The binder, an antibody Fv, covers a mostly helical surface of a Bacteroidota colicin D immunity protein domain-containing protein. Aromatic side chains lie there among acidic and basic ones, with loops adjoining the helices.

Target sequence: MTEQKYKLLIDNYLNKGSSVEKFTNAFFQQWKHDRDNEIVHDSKFQRLIDRLFTSCDCYSENLQRPIEISETELRNEVGLLSHIWWG

Starting binder: VH: QVQLVQSGAEVKKPGASVKVSCKASGYTFTWYDINWVRQATGQGLEWMGWMDPNDGNTGYAQKFQGRVTMTRNTSISTAYMELSSLRSEDTAVYYCARVGPGYAGLSRFGMDVWGQGTTVTVSS VL: QSVLTQPPSVSAAPGQKVTISCSGSSSNIGSRFVYWYQQLPGTAPKLLIYSNHPASSGIPDRFSGSKSGTSATLGITGLQTGDEADYYCGTRDSSLGDNGVFGGGTKLTVL

Predicted complex (target, then binder):
Amino acid sequence: MTEQKYKLLIDNYLNKGSSVEKFTNAFFQQWKHDRDNEIVHDSKFQRLIDRLFTSCDCYSENLQRPIEISETELRNEVGLLSHIWWG
Amino acid sequence: QVQLVQSGAEVKKPGASVKVSCKASGYTFTWYDINWVRQATGQGLEWMGWMDPNDGNTGYAQKFQGRVTMTRNTSISTAYMELSSLRSEDTAVYYCARVGPGYAGLSRFGMDVWGQGTTVTVSS
Amino acid sequence: QSVLTQPPSVSAAPGQKVTISCSGSSSNIGSRFVYWYQQLPGTAPKLLIYSNHPASSGIPDRFSGSKSGTSATLGITGLQTGDEADYYCGTRDSSLGDNGVFGGGTKLTVL
Repeated sequence: MTEQKYKLLIDNYLNKGSSVEKFTNAFFQQWKHDRDNEIVHDSKFQRLIDRLFTSCDCYSENLQRPIEISETELRNEVGLLSHIWWG
Repeated sequence: QVQLVQSGAEVKKPGASVKVSCKASGYTFTWYDINWVRQATGQGLEWMGWMDPNDGNTGYAQKFQGRVTMTRNTSISTAYMELSSLRSEDTAVYYCARVGPGYAGLSRFGMDVWGQGTTVTVSS
Repeated sequence: QSVLTQPPSVSAAPGQKVTISCSGSSSNIGSRFVYWYQQLPGTAPKLLIYSNHPASSGIPDRFSGSKSGTSATLGITGLQTGDEADYYCGTRDSSLGDNGVFGGGTKLTVL
């Protein structure tokens, strides 16, 4: 059920229905909601979400540090992870 | 580089208060809980509580309820821990630590980045 | 005494294997993820293991975690002198208002 909430956020972003800033904020809010309500996902899905959390945190409009990633890199990561889990 | 840098050592008298700061850098401060953990000389780790920088919510260990206040200033990415009514047994190194995402953070206990520690000495 | 019980010390020779136990209850280890911390002398603790996963890519494969019922175990193989440290298990405890709790710590000596 809560996996579907992530799918909706991801699909909306990949289809350009939301900006990168709106996507990363909505992703964080969904992640925080799940943590705060002790929602448990499939363990492989949880690792995918954890990776995406880190990528969203590393996103920067203006790259200054080696760990930071561009929107193009983030969009590619989101697309890859979506394909891995939902095909 | 993700970092937590704490304020310097403090010497206090019994009955006083101490406020330790913990400045975060290299990550989005409001996305990760901050825990506070202390350690008396030659002793084990003692969990004091968590603080969520996004909304300022806290959860304190029962032992410290009524004596501890954990706060933050998001504009300078800094967390604070204040302990009041100090006693000699409060002499310890006080650590701030970031709770990581995912499995590390699911129980608000997986502390993936630690500050260097702040020595607080309580003596008369 | 600590809510989580660890042996005060363990020792073994370089290259050997040790395990460090952590005994709790259904209100903590029995229902929550278990975390292991390494504290090298004079340093802050470092997250080593959460559940049965290394905390980061920098953690050698020779560190492992497991749990059964209300007990957890940290395993270390191929011991090195640099592994001498204090090791703490930790988790949350629902019987204590979801306080975080640490075990009392285990001193590992590599002889």

All structures and binding outcomes here are computed predictions, not measurements. The prefixes H: and L: mark the binder's heavy and light chains, each numbered sequentially, while unprefixed residues belong to the target. Each candidate is built on and compared with the template, the best design so far.

## Candidate 1

H:Trp31 packs against Phe28, Phe53, Cys56 and Asp57; H:Tyr103 contacts Ser43, Gln46 and Asp50; H:Gly110 has no steady partner. What follows from combining H:p.Trp31Phe, H:p.Tyr103Glu and H:p.Gly110Ala?

Result: The candidate is predicted to bind more weakly and has no reliable placement. Reduced aromatic packing is a plausible cause, though the edits cannot be separated. The starting design remains the template.

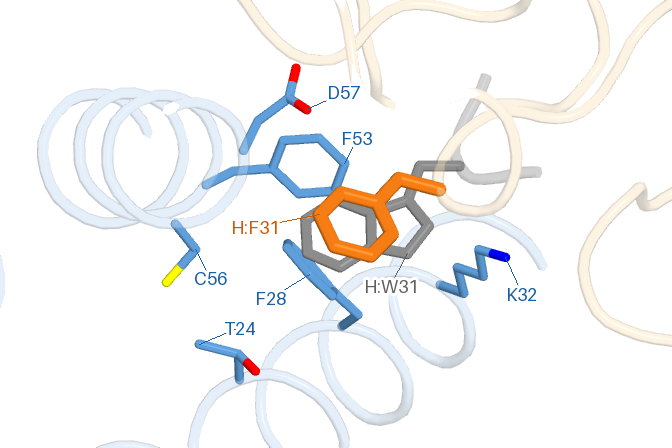
H:p.Trp31Phe, with the old side chain gray, the new one orange, and target residues including Phe28 and Phe53 blue. Dashes in these pictures mark polar contacts in a single prediction; the text goes by what most predictions agree on, which may be fewer bonds.

## Candidate 2

In CDR-H1, H:Gly26 hydrogen bonds to Arg65 through its backbone. What does H:p.Gly26Tyr do?

Result: The modelled interface improves, and the edit enters the template. Tyrosine packing against Arg65 replaces the hydrogen bond. The ring probably gives this loop arginine a broad surface to rest on, which glycine cannot offer.

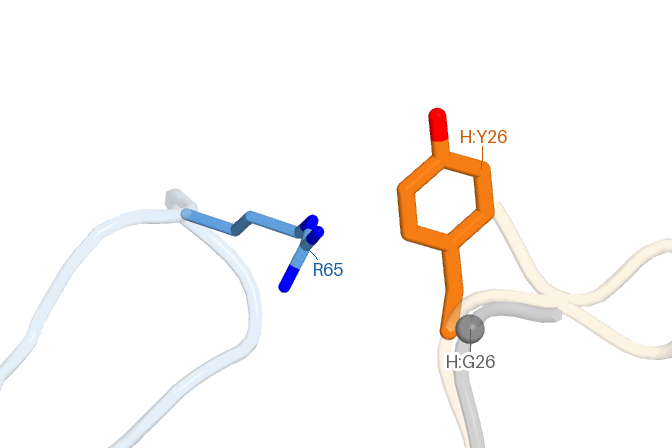
H:p.Gly26Tyr beside Arg65.

## Candidate 3

H:Asp33 forms a salt bridge with Arg35, and H:Ala104 in CDR-H3 lies against Asp34 and Arg35. How do H:p.Asp33Tyr and H:p.Ala104Trp fare together?

Result: Predicted binding is far weaker, so the template stands. No dependable pose emerges. The lost charge pair, crowding by tryptophan, or both could be responsible.

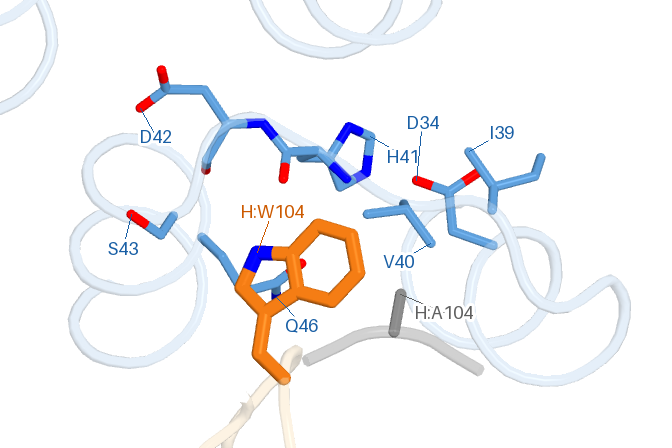
H:p.Ala104Trp overlaid on the earlier pose, near Asp34, Val40 and Gln46.

## Candidate 4

L:Arg32 in CDR-L1 pairs with Glu38, while L:His53 in CDR-L2 has no steady contact in this template. What happens with L:p.Arg32Tyr and L:p.His53Ile?

Result: The modelled interface deteriorates sharply, and neither edit is kept. The binder's position is uncertain. Losing the salt bridge to Glu38 seems the likelier cause, but it is not tested alone.

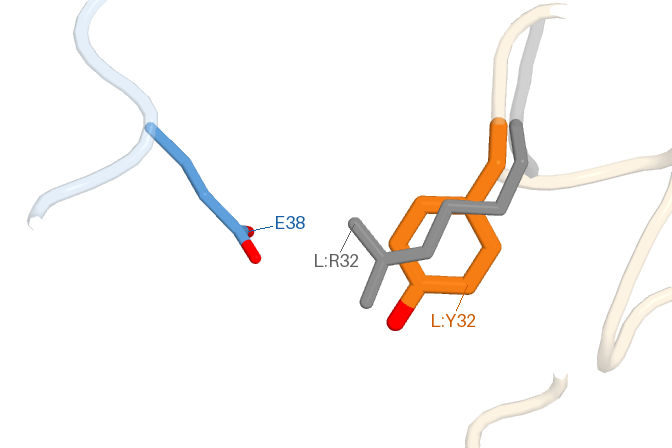
L:p.Arg32Tyr beside Glu38.

## Candidate 5

H:Tyr103 in CDR-H3 now rests against Gln46. What is the effect of H:p.Tyr103Gln?

Result: This candidate is predicted to bind much more weakly and is set aside. It cannot be placed with confidence. Glutamine can still form hydrogen bonds, which suggests that tyrosine's large ring is what matters.

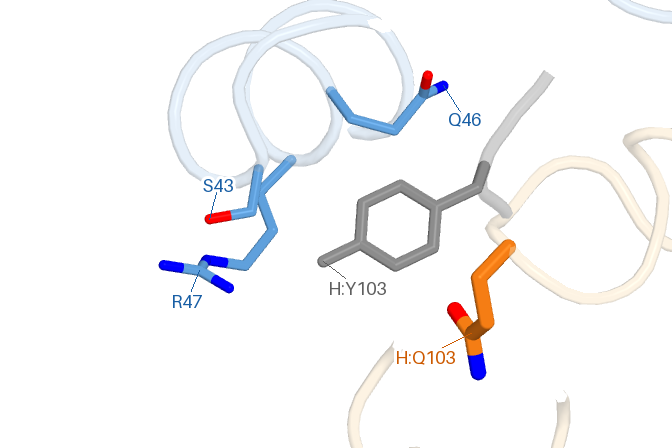
H:p.Tyr103Gln with Ser43, Gln46 and Arg47.

## Candidate 6

H:Trp31 covers Phe28, Phe53, Cys56 and Asp57, and L:Arg32 pairs with Glu38. What comes of H:p.Trp31Phe with L:p.Arg32Gly?

Result: Predicted binding falls steeply, leaving the template unchanged. No clear pose is found. A smaller ring and a missing charge may weaken two separate footholds, in unknown proportions.

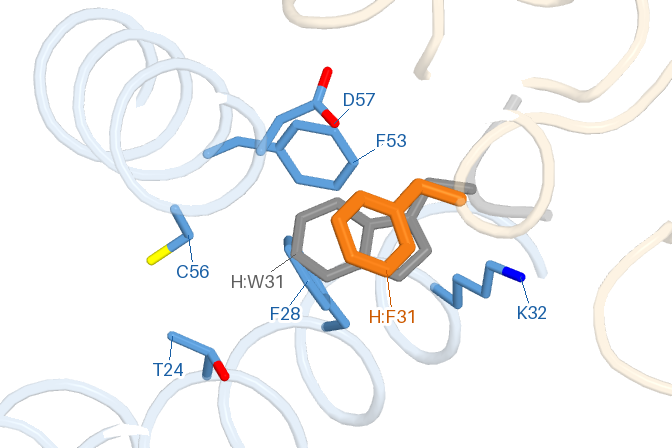
H:p.Trp31Phe with Phe28, Phe53, Cys56 and Asp57.

## Candidate 7

In CDR-H2, H:Asp52 forms salt bridges with Lys32 and Arg35, and H:Asp55 with Lys32. How does the design respond to H:p.Asp52Ser and H:p.Asp55Gly?

Result: The modelled interface deteriorates greatly, and both edits are dropped. The pose is unresolved, probably because the loop loses the negative charges that complement this basic patch.

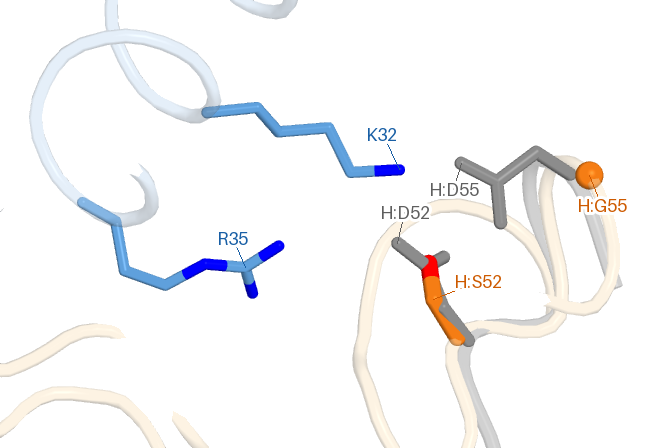
H:p.Asp52Ser and H:p.Asp55Gly with Lys32 and Arg35.

## Candidate 8

H:Gly102 in CDR-H3 only grazes the target's Trp31, Gln46 and Asp50. What does H:p.Gly102Glu bring?

Result: Much weaker binding is predicted, so glycine stays. There is no trustworthy pose, but glutamate would plausibly crowd the site and repel Asp50. The loop may also need glycine's backbone freedom.

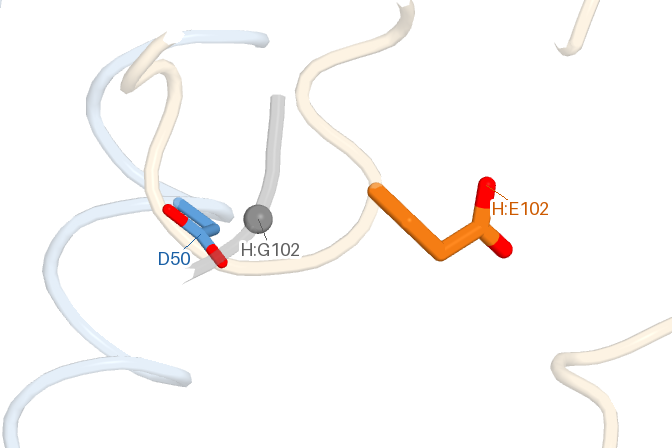
H:p.Gly102Glu overlaid on the earlier pose, beside Asp50.

## Candidate 9

H:Thr28 hydrogen bonds to Asp57 through both backbone and side chain, and H:Asn54 leans on Phe28. What follows from H:p.Thr28Arg and H:p.Asn54Asp?

Result: The candidate is predicted to bind more tightly and becomes the template. H:Arg28 keeps the backbone bond to Asp57, packs against it, and hydrogen bonds to the backbones of Cys56, Asp57 and Tyr59. H:Asp54 stays on Phe28 and adds a salt bridge to Lys32. Either edit could account for the gain.

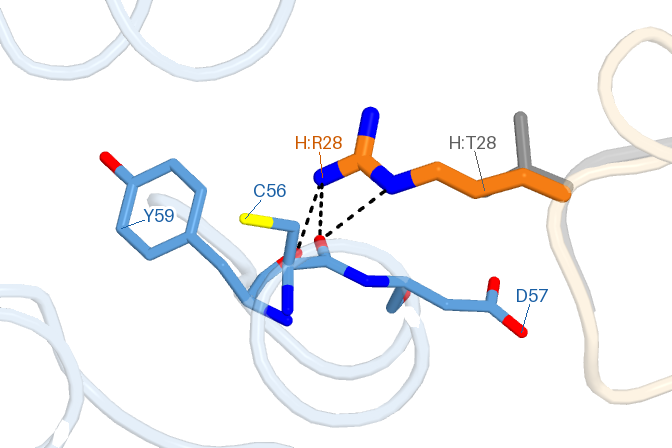
H:p.Thr28Arg with Cys56, Asp57 and Tyr59.

## Candidate 10

H:Tyr103 lies against Ser43 and Gln46, while H:Gly105 brushes Arg35. How do H:p.Tyr103His and H:p.Gly105Tyr perform?

Result: The modelled interface deteriorates, and the template is retained. H:Tyr105 packs against the target's Trp31 and Arg35, but H:His103 holds no steady contact. The loss at H:103 may outweigh the new packing, or the added ring may itself fit poorly.

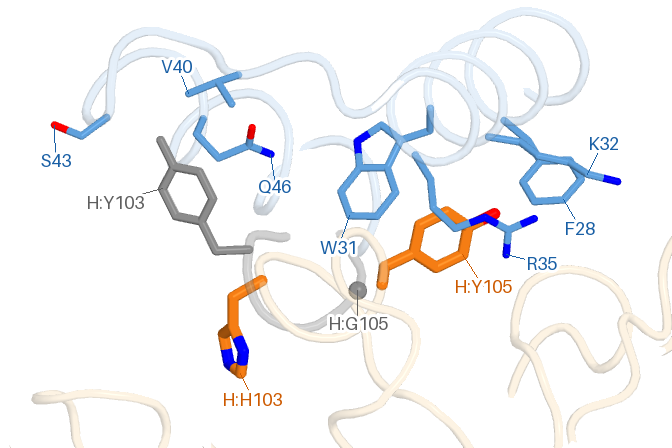
H:p.Tyr103His and H:p.Gly105Tyr with the target's Trp31, Arg35, Ser43 and Gln46.

## Candidate 11

H:Arg108 in CDR-H3 forms a salt bridge with Asp36 and lies against Arg35, a like charge. What does the reversal H:p.Arg108Glu do?

Result: The design is predicted to bind far more weakly, so arginine remains. No reliable pose is obtained. Glutamate might attract Arg35, but it probably also turns the pairing with Asp36 into repulsion.

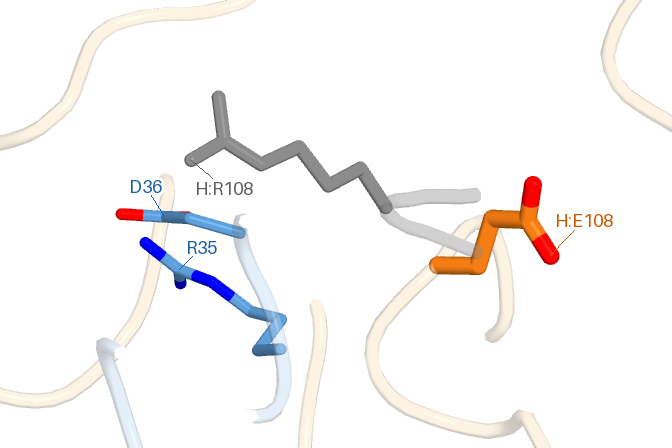
H:p.Arg108Glu overlaid on the earlier pose, with Arg35 and Asp36.

## Candidate 12

H:Trp31 now spans Thr24, Phe28, Phe53, Cys56 and Asp57. What happens with H:p.Trp31Thr?

Result: The modelled interface deteriorates severely, and the edit is discarded. Threonine still touches Phe28 and Phe53 and hydrogen bonds to Asp57, but the binder shifts. Although L:Arg32 gains packing against Glu38, H:Tyr26 leaves Arg65, H:Arg28 loses its backbone bond to Asp57, and H:Asp52 loses its bridge to Arg35. Tryptophan's bulk apparently positions the binder for these other contacts.

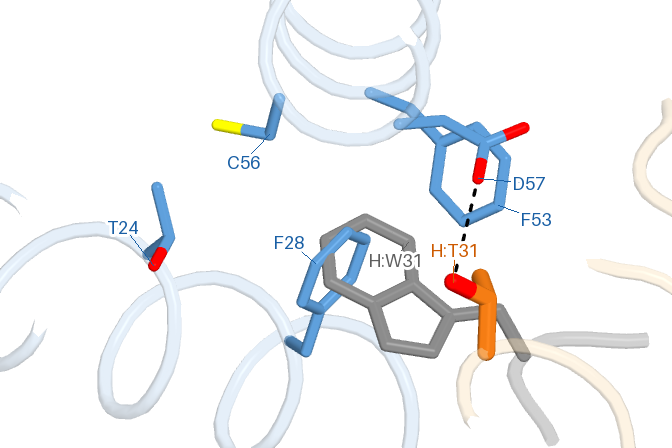
H:p.Trp31Thr with Thr24, Phe28, Phe53, Cys56 and Asp57.

## Candidate 13

H:Arg28 packs against Asp57 and bonds to the backbones of Cys56, Asp57 and Tyr59. What does the reversion H:p.Arg28Thr show?

Result: Predicted binding weakens, so arginine is kept. Threonine hydrogen bonds only to Asp57. Because H:Asp54 is still present, this comparison isolates a benefit from arginine, probably its longer reach to the target backbone.

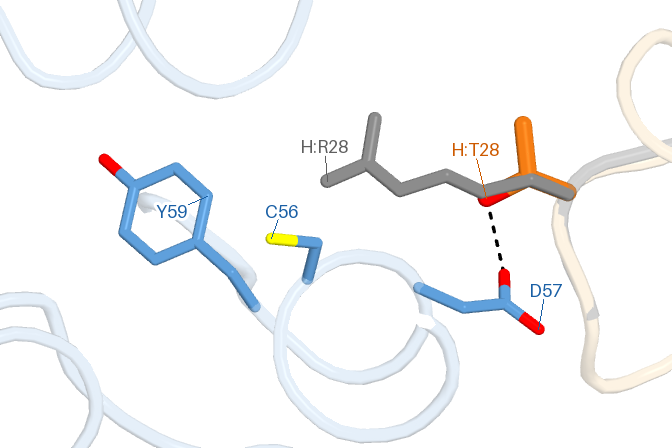
H:p.Arg28Thr with Cys56, Asp57 and Tyr59.

## Candidate 14

L:Arg92 in CDR-L3 has no lasting contact with the target. How does L:p.Arg92Asn fare?

Result: The candidate is predicted to bind more weakly and is not adopted. Asparagine has no steady partner either, so the contacts do not explain this outcome.

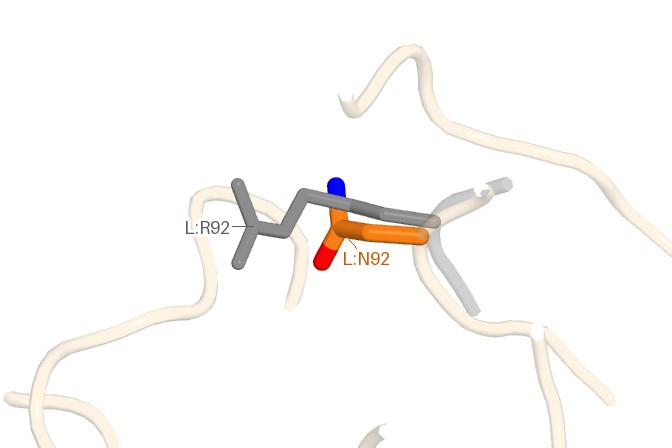
L:p.Arg92Asn, with the old binder overlaid on the new pose and no target residue near enough to draw.

## Candidate 15

H:Tyr32 packs against Phe53 and Asp57 and hydrogen bonds to the latter, while H:Gly105 skims Arg35. What comes of H:p.Tyr32Thr with H:p.Gly105Arg?

Result: A large loss of binding is predicted, and the template holds. The binder finds no convincing placement. Threonine may be too short to replace tyrosine, and the new arginine may repel Arg35.

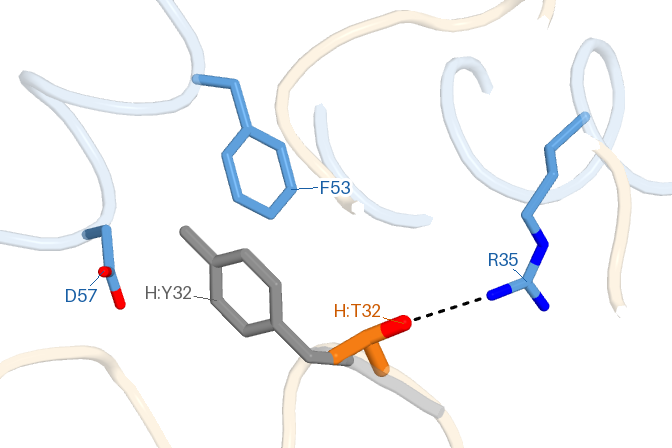
H:p.Tyr32Thr with Arg35, Phe53 and Asp57.

## Candidate 16

H:Gly105 lightly touches Arg35, L:Arg92 has no steady partner, and L:Asp98 sits near the like charge of Glu38. What follows from H:p.Gly105Ile, L:p.Arg92Lys and L:p.Asp98Asn?

Result: The modelled interface improves, and all three edits join the template. H:Ile105 packs against Val40, neutral L:Asn98 grazes Glu38, and L:Lys92 makes no steady contact. Elsewhere, H:Asp52 comes close to Asp36, a like charge. Hydrophobic packing and reduced repulsion at Glu38 are both plausible reasons, but neither is isolated.

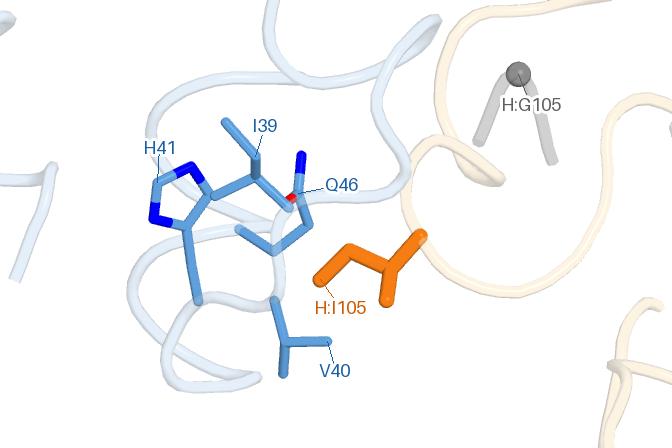
H:p.Gly105Ile near Ile39, Val40, His41 and Gln46, with the old binder overlaid on the new pose.

## Candidate 17

H:Asp55 pairs with Lys32, and H:Pro101 sits against the target's Trp31, Asp50 and Phe53. What do H:p.Asp55Gln and H:p.Pro101Tyr do together?

Result: This candidate is predicted to bind much more weakly, and neither edit is carried forward. H:Gln55 scarcely reaches Lys32, while H:Tyr101 keeps proline's partners. The lost salt bridge may be responsible, as may the loss of proline's compact, rigid shape.

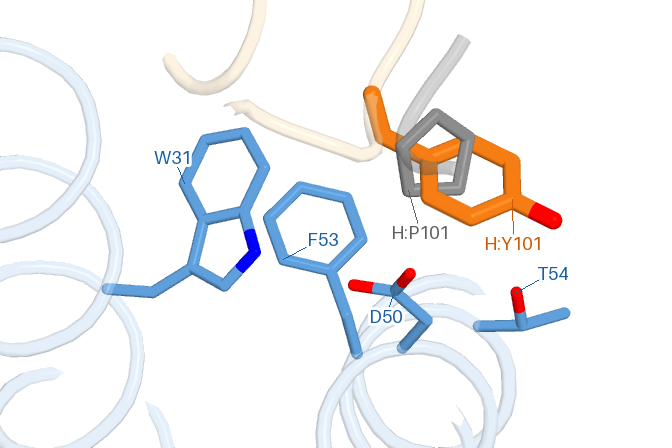
H:p.Pro101Tyr with the target's Trp31, Asp50, Phe53 and Thr54.

## Candidate 18

H:Asp52 forms salt bridges with Lys32 and Arg35 and also lies near Asp36. What is the effect of H:p.Asp52Lys?

Result: The modelled interface deteriorates drastically, so aspartate stays. The pose is uncertain. Repulsion from Lys32 and Arg35 probably outweighs any attraction to Asp36.

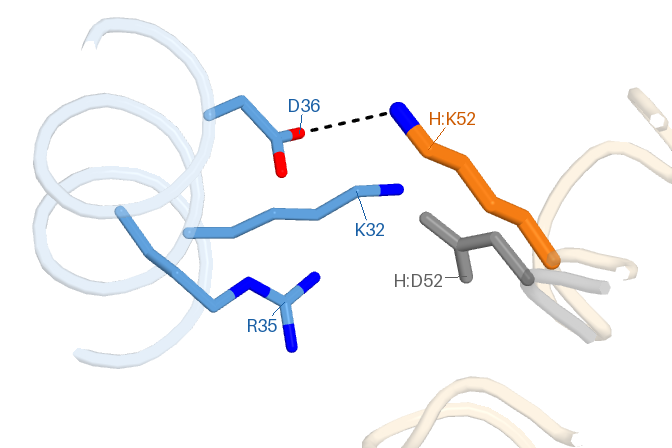
H:p.Asp52Lys with Lys32, Arg35 and Asp36.

## The final design

Candidate 16 is the best overall. It is predicted to bind far more tightly than the starting design, with moderate confidence in its modelled interface. It carries H:p.Gly26Tyr, H:p.Thr28Arg, H:p.Asn54Asp, H:p.Gly105Ile, L:p.Arg92Lys and L:p.Asp98Asn.

Final binder: VH: QVQLVQSGAEVKKPGASVKVSCKASYYRFTWYDINWVRQATGQGLEWMGWMDPDDGNTGYAQKFQGRVTMTRNTSISTAYMELSSLRSEDTAVYYCARVGPGYAILSRFGMDVWGQGTTVTVSS VL: QSVLTQPPSVSAAPGQKVTISCSGSSSNIGSRFVYWYQQLPGTAPKLLIYSNHPASSGIPDRFSGSKSGTSATLGITGLQTGDEADYYCGTKDSSLGNNGVFGGGTKLTVL

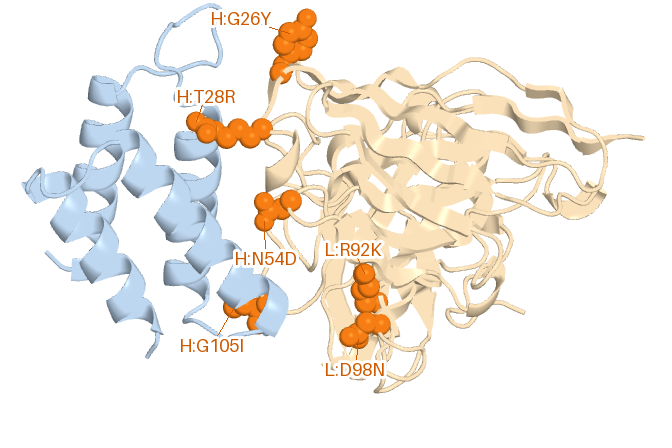
The final complex, with the target pale blue, the binder pale orange, and side chains that differ from the start as orange spheres.

## What this target wants

The predictions favor an interface carried mainly by the heavy chain. In CDR-H1, single edits support a large aromatic at H:31 over Phe28 and Phe53, tyrosine at H:26 against Arg65, and arginine at H:28 reaching the backbone around Asp57. H:Tyr32 adds packing and a hydrogen bond nearby.

Opposite Lys32 and Arg35, they favor aspartates at H:33, H:52, H:54 and H:55, with the clearest evidence at H:52. In CDR-H3, they favor glycine at H:102, arginine at H:108 for Asp36, and tyrosine at H:103, although its partners vary and it ends up against the target's Trp31 and Arg35. Proline at H:101, isoleucine at H:105, and a basic L:32 and neutral L:98 near Glu38 have support only from combined edits.

The predictions argue against shrinking the interface aromatics, stripping the acidic cluster, or putting glutamate at H:102. They also disfavor reversing the charge at H:52 or H:108, where a residue near a like charge still holds a salt bridge.